# Shaping a minibinder against DinB

Target, damage-inducible protein DinB from Bacteroidota (possibly a single domain): MTNGETIAAELQRYQAATRTLLERIPEDKLAWKPHEKSMGLGRLGMHVAEIPHWIVKSFELPEFDFVAAGYAPYTPTAHAEILARLDEIWPKAQEYLARATDEQLAATWTMRRGEHVIWSMPRGVLARHHINHLVHHRGQLSVYLRLLDVPIPELFGPTADTRR

Starting binder, 72 residues: GKEELMEKVEQAKEKLGDDLPALFKAYVYGMTEEEAEEILGEEDADIFMAYVEYAFENAKENIDYLMDVLEI

Here is the predicted structure of the unmutated complex.
């Protein structure tokens, strides 16, 4: 397998369990927070669902500038939006990664706010960072669901909800 | 200099505190310095902009910090 195919396969391996985790988010708790300083449940779910979108943008755009493009994180108003976002973005990220050459993965991609550089790193490194952030936020989301008495699926192994 | 920057950064942390992450996100997403002045007043906007400079300098060595703070 190429380097791009290896990264794509890793993202694909996470997709089913991640989708199951997102499916368990209760519709009536999207605004709920475990603490006033914490991200709301709906926003966290959407953040998990769309984490690979910066991987996609790194292949579709020569660079990204917040001043020019006008970006804002989206907070969903319906649970279905979270699942729809995952279903839209994850296959796109996997396809771009699977087709990526080593030259494309080694090439630096820059995200900026005007003259301020936010990121400037190889696409492959950017992809690795976003997959690491996915794992981090999945951990957070599983704790949110536990606090709401929602059963959680296996992410890296059995849970109290999946043991016999 | 560097000492003046860090003095303003400490003032920003003390005075703006828990509002700094949200303000930083707003700035990165396109809020102008003029808009910051309208919200905070000239003095607080000045120390906020010093905090912005400091945050970008730290970010050069810690990409994961920016990913978490900016929700990106």
């Amino acid at each position: 397998m190429t380097n791009g195919e290896t990264i794509a396969a890793e993202l694909q391996r996470y997709q089913a369990a991640t989708r199951t985790l997102l499916e368990r988010i209760p519709e009536d708790k999207l605004a709920w927070k475990p603490h006033e300083k914490s991200m709301g449940l709906g926003r966290l779910g959407m953040h998990v669902a769309e984490i690979p979108h910066w991987i996609v943008k790194s292949f579709e755009l020569p660079e990204f500038d917040f001043v020019a493009a006008g970006y804002a994180p989206y907070t969903p108003t319906a649970h279905a939006e979270i699942l729809a976002r995952l279903d839209e973005i994850w296959p796109k990220a996997q396809e771009y990664l699977a087709r990526a050459t080593d030259e494309q993965l080694a090439a630096t991609w820059t995200m900026r706010r005007g003259e301020h550089v936010i990121w400037s790193m190889p696409r492959g490194v950017l992809a690795r960072h976003h997959i690491n952030h996915l794992v981090h936020h999945r951990g957070q989301l599983s704790v949110y669901l536990r606090l709401l008495d929602v059963p959680i699926p296996e992410l890296f192994g059995p849970t109290a909800d999946t043991r016999r | 200099g560097k000492e003046e920057l860090m003095e303003k950064v400490e003032q920003a942390k003390e005075k703006l505190g828990d509002d700094l992450p949200a303000l930083f996100k707003a700035y990165v997403y396109g809020m102008t310095e003029e808009e910051a002045e309208e919200i905070l007043g000239e003095e607080d906007a000045d120390i906020f902009m010093a905090y912005v400079e400091y945050a970008f300098e730290n970010a050069k060595e810690n990409i994961d910090y920016l990913m978490d703070v900016l929700e990106i």

The target's site combines helices bearing R43, W54, H129, H130 and H133, strands running through M111, R113, H116, I118, W119 and M121, and nearby F66, M39, Y71 and P73. All structures and binding outcomes here are predictions, with no experimental measurements behind them.

## 1. F56D

Binder F56, in helix 4, packs against target H116 and I118. Can aspartate take its place?

Result: Predicted affinity decreases sharply, and no reliable pose emerges. A short, charged side chain probably cannot replace the ring's nonpolar packing. The starting design remains the running best.

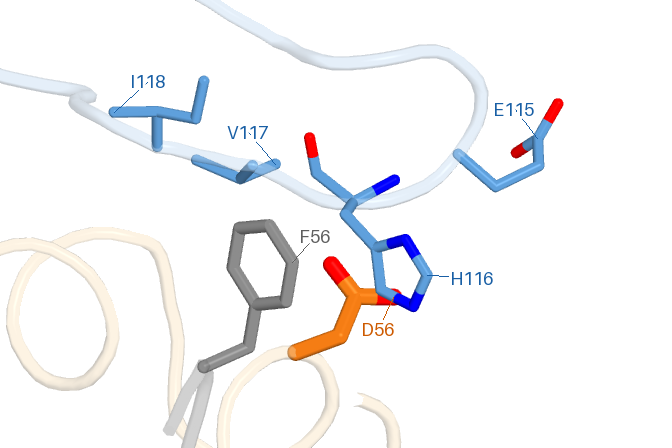
F56D overlaid on the earlier pose near target H116 and I118, with the old side chain gray, the new orange and target residues blue. These views use one predicted model apiece and draw its polar contacts as dashes; a bond that most other predictions lack is treated as absent in the text.

## 2. Y29F and I72K

Binder Y29, in helix 2, touches target F66, Y71 and P73. Terminal I72 packs on target W54 and M111, its backbone hydrogen-bonding to H130. How does this mutant fare?

Result: It is dropped, with a large decrease in predicted affinity and an uncertain pose. Lysine may suit that nonpolar patch poorly, but neither substitution is isolated.

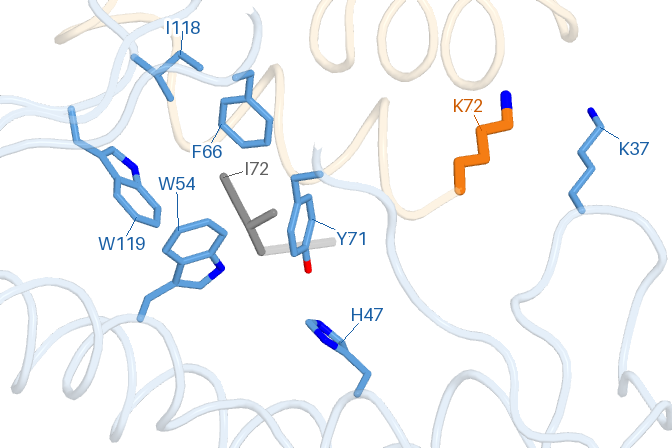
I72K overlaid on the earlier pose near target W54, F66 and W119.

## 3. F56N and E71V

Binder F56 lies on target H116 and I118, while loop residue E71 touches target M39 and forms a salt bridge with R43. What follows from replacing both?

Result: Predicted affinity decreases greatly, and the mutant, lacking a dependable pose, is discarded. Losing the ring, the acid or both could be responsible.

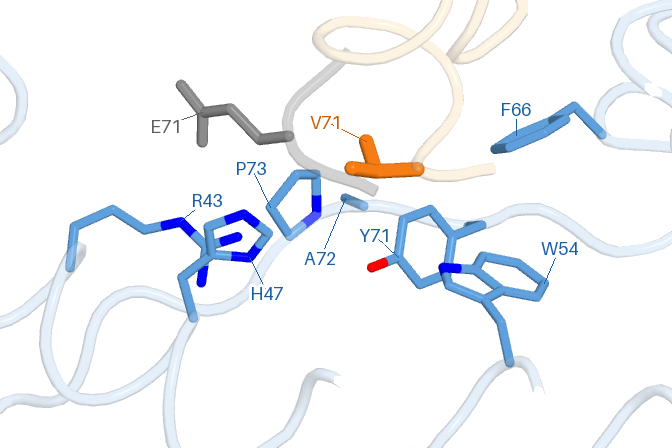
E71V overlaid on the earlier pose near target R43, H47 and Y71.

## 4. M67H

Binder M67, in helix 5, rests against target W119, H129, H130 and H133. What does histidine do here?

Result: Predicted affinity is essentially unchanged, so M67 stays. Histidine keeps those neighbors and hydrogen-bonds to target H129, but binder I72 loses its backbone bond to target H130. The gain and loss may cancel.

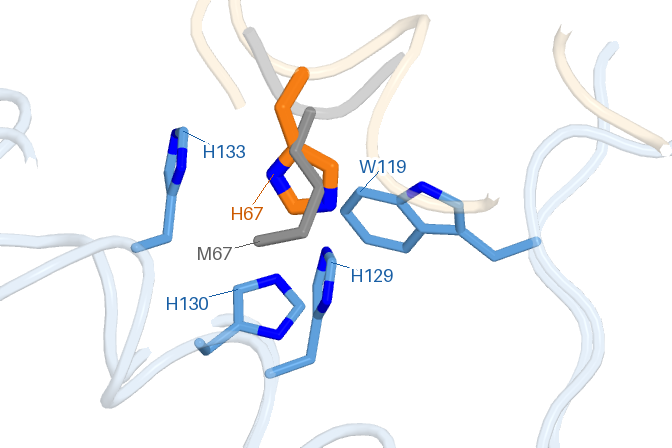
M67H beside target W119, H129, H130 and H133.

## 5. Y29E and E71G

Binder Y29 contacts target F66, Y71 and P73, and binder E71 pairs with target R43. What happens with glutamate and glycine, respectively?

Result: A steep decrease in predicted affinity leaves the running best in place. The pose is uncertain; lost ring packing and a lost salt bridge are both plausible causes.

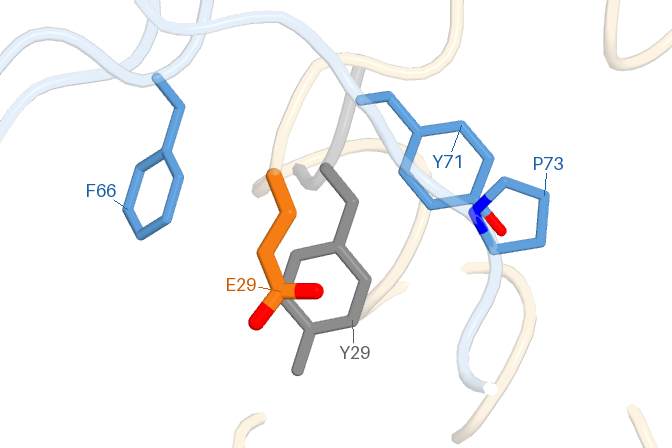
Y29E with target F66, Y71 and P73.

## 6. K2E and G30S

Binder K2, in helix 1, has no lasting target contact, and loop residue G30 only grazes target R113. Do these substitutions matter?

Result: Predicted affinity increases, making this the running best. Neither new residue holds a target contact. Binder E53 gains a hydrogen bond to target H116, and binder Y29 trades target Y71 for A72, suggesting an indirect effect.

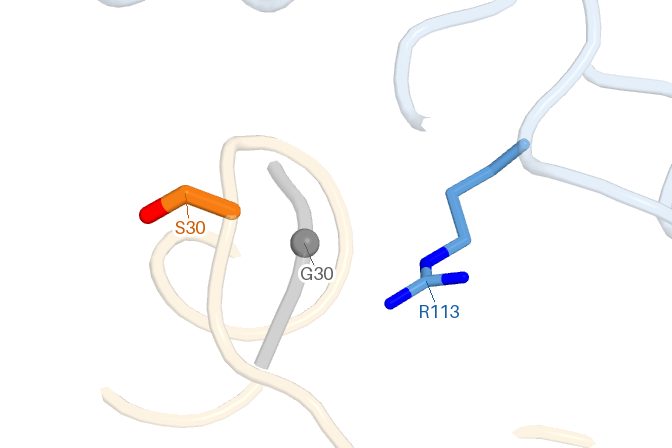
G30S near target R113.

## 7. V28I and Y29A

In helix 2, binder V28 touches target F66 and R113, while Y29 meets target F66, A72 and P73. What if one grows and the other shrinks?

Result: The mutant is rejected, as predicted affinity decreases markedly and no clear pose forms. Isoleucine probably cannot make up for the missing ring, and might itself crowd the site.

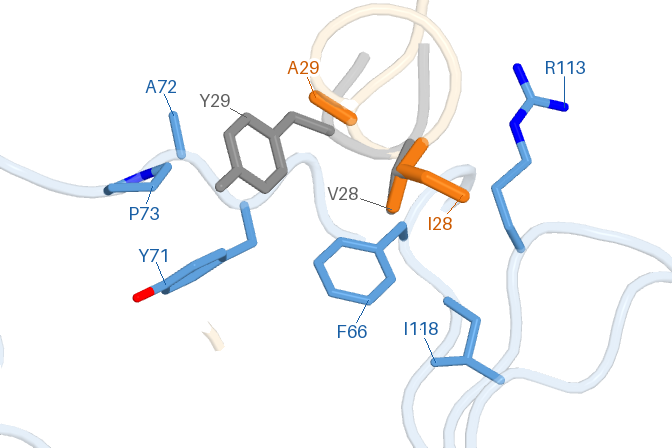
V28I and Y29A with target F66, P73 and R113.

## 8. K60E and Y65F

Binder K60 and Y65 sit in helix 5 without steady target contacts. What comes of reversing a charge and removing a hydroxyl?

Result: Predicted affinity decreases, and the pair is set aside. Neither new residue engages the target, but contacts shift elsewhere, including loss of binder D64's hydrogen bond to target H129. That rearrangement may contribute.

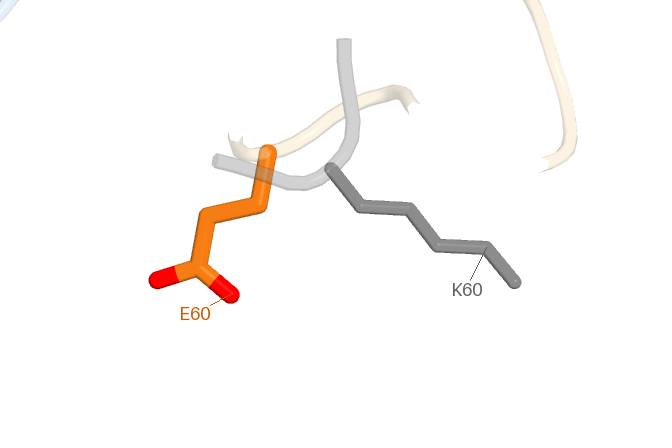
K60E, with the old binder overlaid on the new pose and no target residue close enough to draw.

## 9. F24V and Y27F

In helix 2, binder F24 has no steady target contact, while Y27 packs on target R113 and bonds to it through the backbone. How do smaller side chains fare?

Result: Both are carried forward, because predicted affinity increases. Binder F27 keeps those contacts and adds target H116, while V24 stays off the interface. Amid other gains and losses, binder K25, V28 and Y29 reach target P73, I118 and Y71, respectively. Helix 2 may sit better, through either substitution.

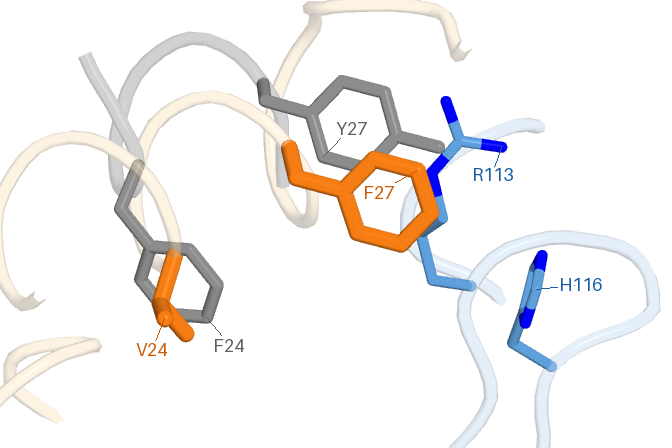
Y27F and F24V with target R113 and H116.

## 10. L66F and E71Q

Binder L66, in helix 5, touches target W119. Binder E71 meets target M39 and P73 and pairs with R43. What do a ring and a neutral amide bring?

Result: They bring a large decrease in predicted affinity and are not kept. With no trustworthy pose, crowding and the lost charge pair remain guesses.

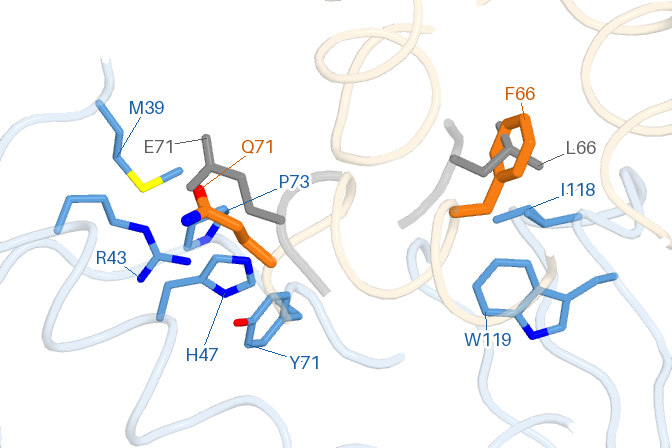
E71Q and L66F overlaid on the earlier pose near target R43 and W119.

## 11. Y29F and L66I

Binder Y29 packs against target F66, Y71 and P73, and binder L66 against target W119. What is the effect of close chemical relatives?

Result: Predicted affinity decreases substantially, and the mutant is dropped. Both new residues keep the old contacts, adding target A72 and I118 respectively. However, binder K25, F56 and A59 lose target P73, V117 and W119, so the wider fit may be disturbed.

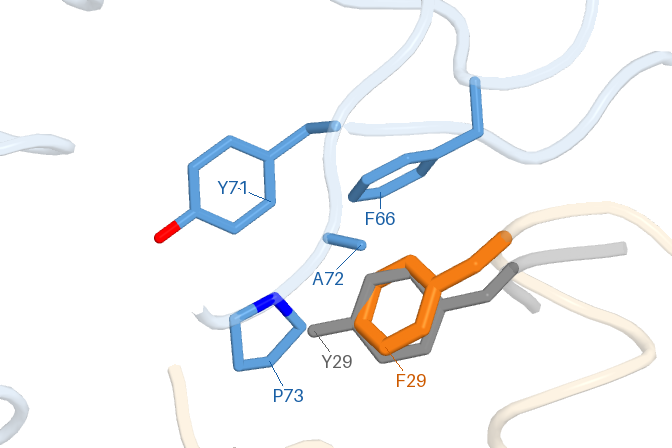
Y29F with target F66, Y71, A72 and P73.

## 12. Y65F

Binder Y65 makes no steady target contact. What does removing just its hydroxyl do?

Result: Y65 is retained, since predicted affinity decreases sharply. Phenylalanine also stays off the target, yet binder A59 and L66 lose target W119, and binder K25 loses target P73. The hydroxyl may help position helix 5.

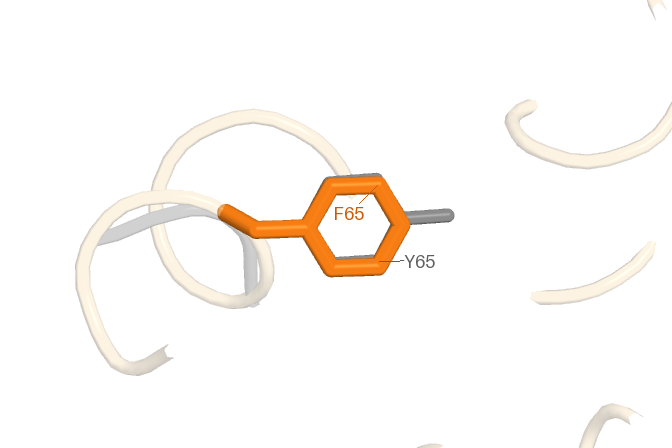
Y65F, with no target residue close enough to draw.

## 13. K60E

In the running best, binder K60 touches target M121. How does the charge reversal fare alone?

Result: Predicted affinity increases, and this becomes the running best. Glutamate touches the same methionine, so contacts do not explain the gain. Mutant 8 probably suffered from Y65F, although its background differed.

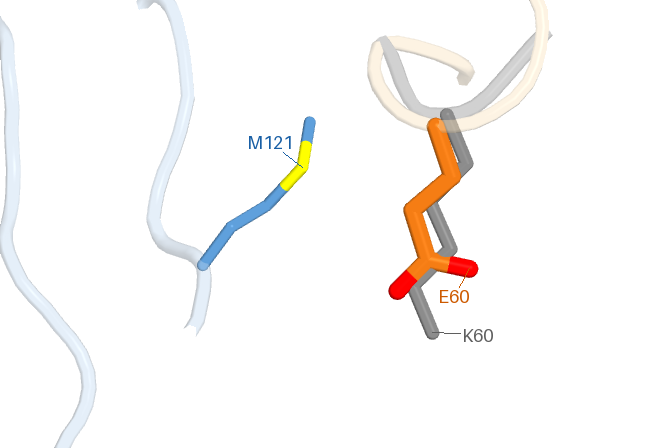
K60E beside target M121.

## 14. E33K and L66Y

Binder E33, in helix 3, brushes target H116, and binder L66 packs on target W119. What do lysine and tyrosine change?

Result: A large decrease in predicted affinity rules the pair out. Neither new residue keeps a steady target contact. Tyrosine may fit poorly where leucine lay, though the charge reversal could also matter.

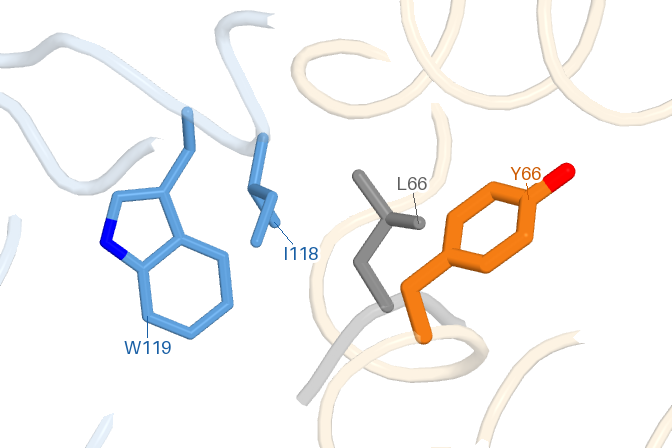
L66Y near target I118 and W119.

## 15. F27S and I72V

Binder F27 lies against target R113 and H116, and binder I72 against target W54, M111 and W119. What happens when both are shortened?

Result: Predicted affinity decreases heavily, no convincing pose appears, and the running best stands. Reduced nonpolar packing at either position could account for it.

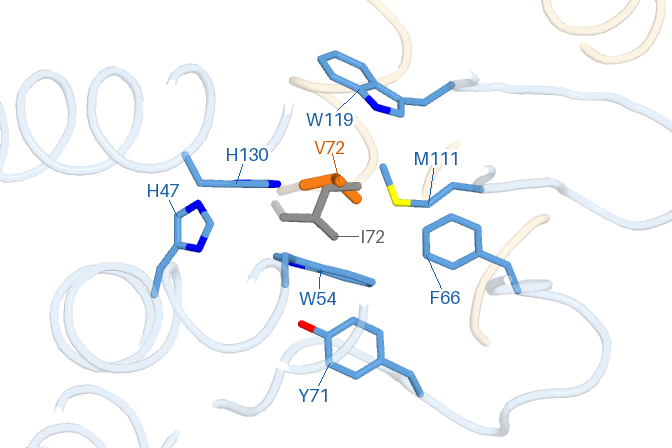
I72V among target W54, F66, M111 and W119.

## 16. I63P and E71G

Binder I63, in helix 5, contacts target W119, M121 and H129, while binder E71 pairs with target R43. How do proline and glycine behave?

Result: The mutant is discarded after a major decrease in predicted affinity. Proline retains only target M121 and may distort the helix. Glycine gives up the salt bridge, gaining a backbone bond to target H47. Binder F27, F56 and A59 also lose contacts.

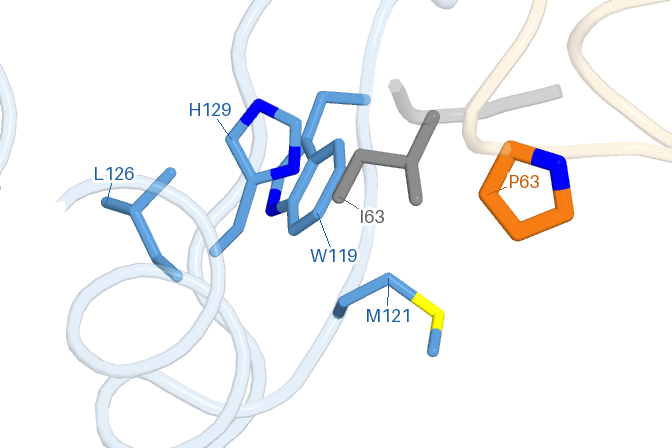
I63P with target W119, M121, L126 and H129.

## 17. Y29P and D64K

Binder Y29 meets target F66, Y71 and P73. Binder D64, in helix 5, hydrogen-bonds to target H129 and has a backbone bond with H133. What does this pairing do?

Result: Predicted affinity decreases greatly, with no settled pose, so neither substitution stays. Proline may disrupt helix 2, and lysine cannot accept hydrogen bonds as aspartate does.

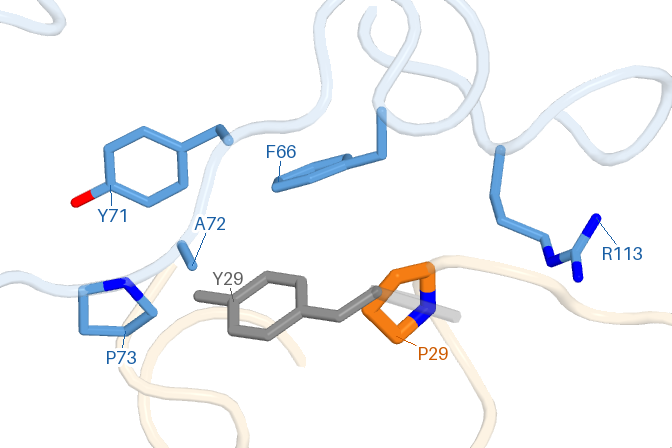
Y29P overlaid on the earlier pose near target F66, Y71 and P73.

## 18. I47L and A55L

Binder I47 and A55 lie in helix 4, without steady target contacts. What does leucine at both positions do?

Result: Predicted affinity increases, giving a new running best. Neither leucine engages the target. Better packing within the binder is possible, but the contacts offer no explanation.

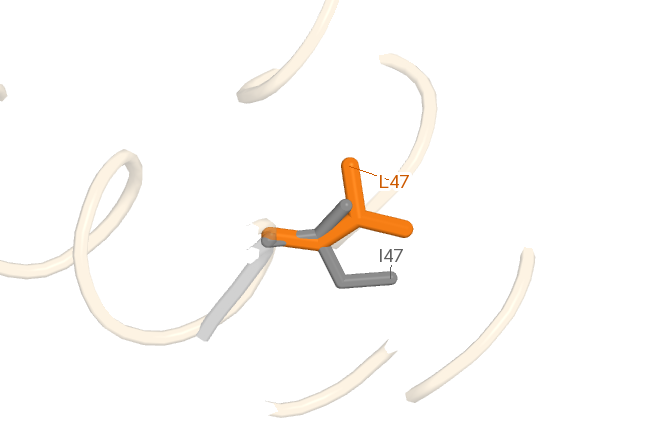
I47L, with no target residue close enough to draw.

## 19. I72T

Binder I72 now nestles among target W54, F66, Y71, M111 and W119, its backbone bonded to H130. Can threonine fill this role?

Result: Predicted affinity decreases steeply and the pose becomes unreliable, so I72 stays. Threonine is similarly branched but smaller and polar, probably a poor match for this largely aromatic pocket.

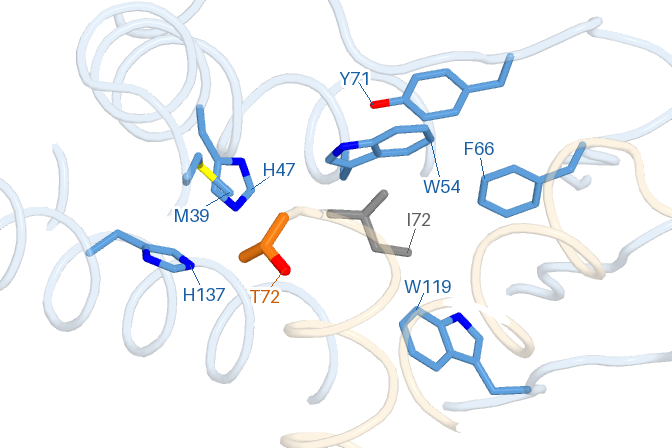
I72T overlaid on the earlier pose near target W54, F66, Y71 and W119.

## What this target wants

The best design overall is mutant 18, carrying K2E, F24V, Y27F, G30S, I47L, A55L and K60E. Its modelled interface is confident, and its predicted affinity is far above the starting design's.

Final binder: GEEELMEKVEQAKEKLGDDLPALVKAFVYSMTEEEAEEILGEEDADLFMAYVEYLFENAEENIDYLMDVLEI

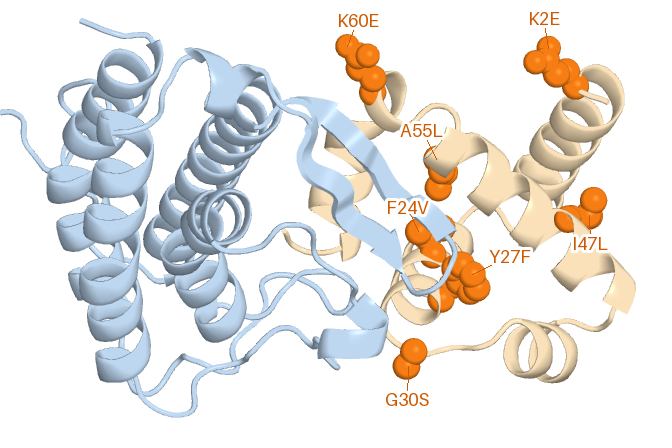
The final complex, with the target pale blue, the binder pale orange and side chains that differ from the start as orange spheres.

The predictions favor an aromatic ring at binder position 56, over target H116, V117 and I118, and isoleucine at 72, in the pocket around target W54. Single substitutions support both. They also favor binder Y65 and E60, and tolerate methionine or histidine at 67 beside the target's histidines.

Other preferences rest on paired substitutions and are less certain. Binder F27, V28 and Y29 supply ring and nonpolar packing from target R113 across to P73, while aliphatic binder I63 and L66 cover target W119. The acids at binder 64 and 71 pair with target H129 and R43, respectively.

The predictions argue against small polar or charged replacements at binder 56 and 72 and, more tentatively, against helical prolines, rings at 66 and removing the acid at 71. Positions off the interface deserve attention too, since they can move predicted affinity either way.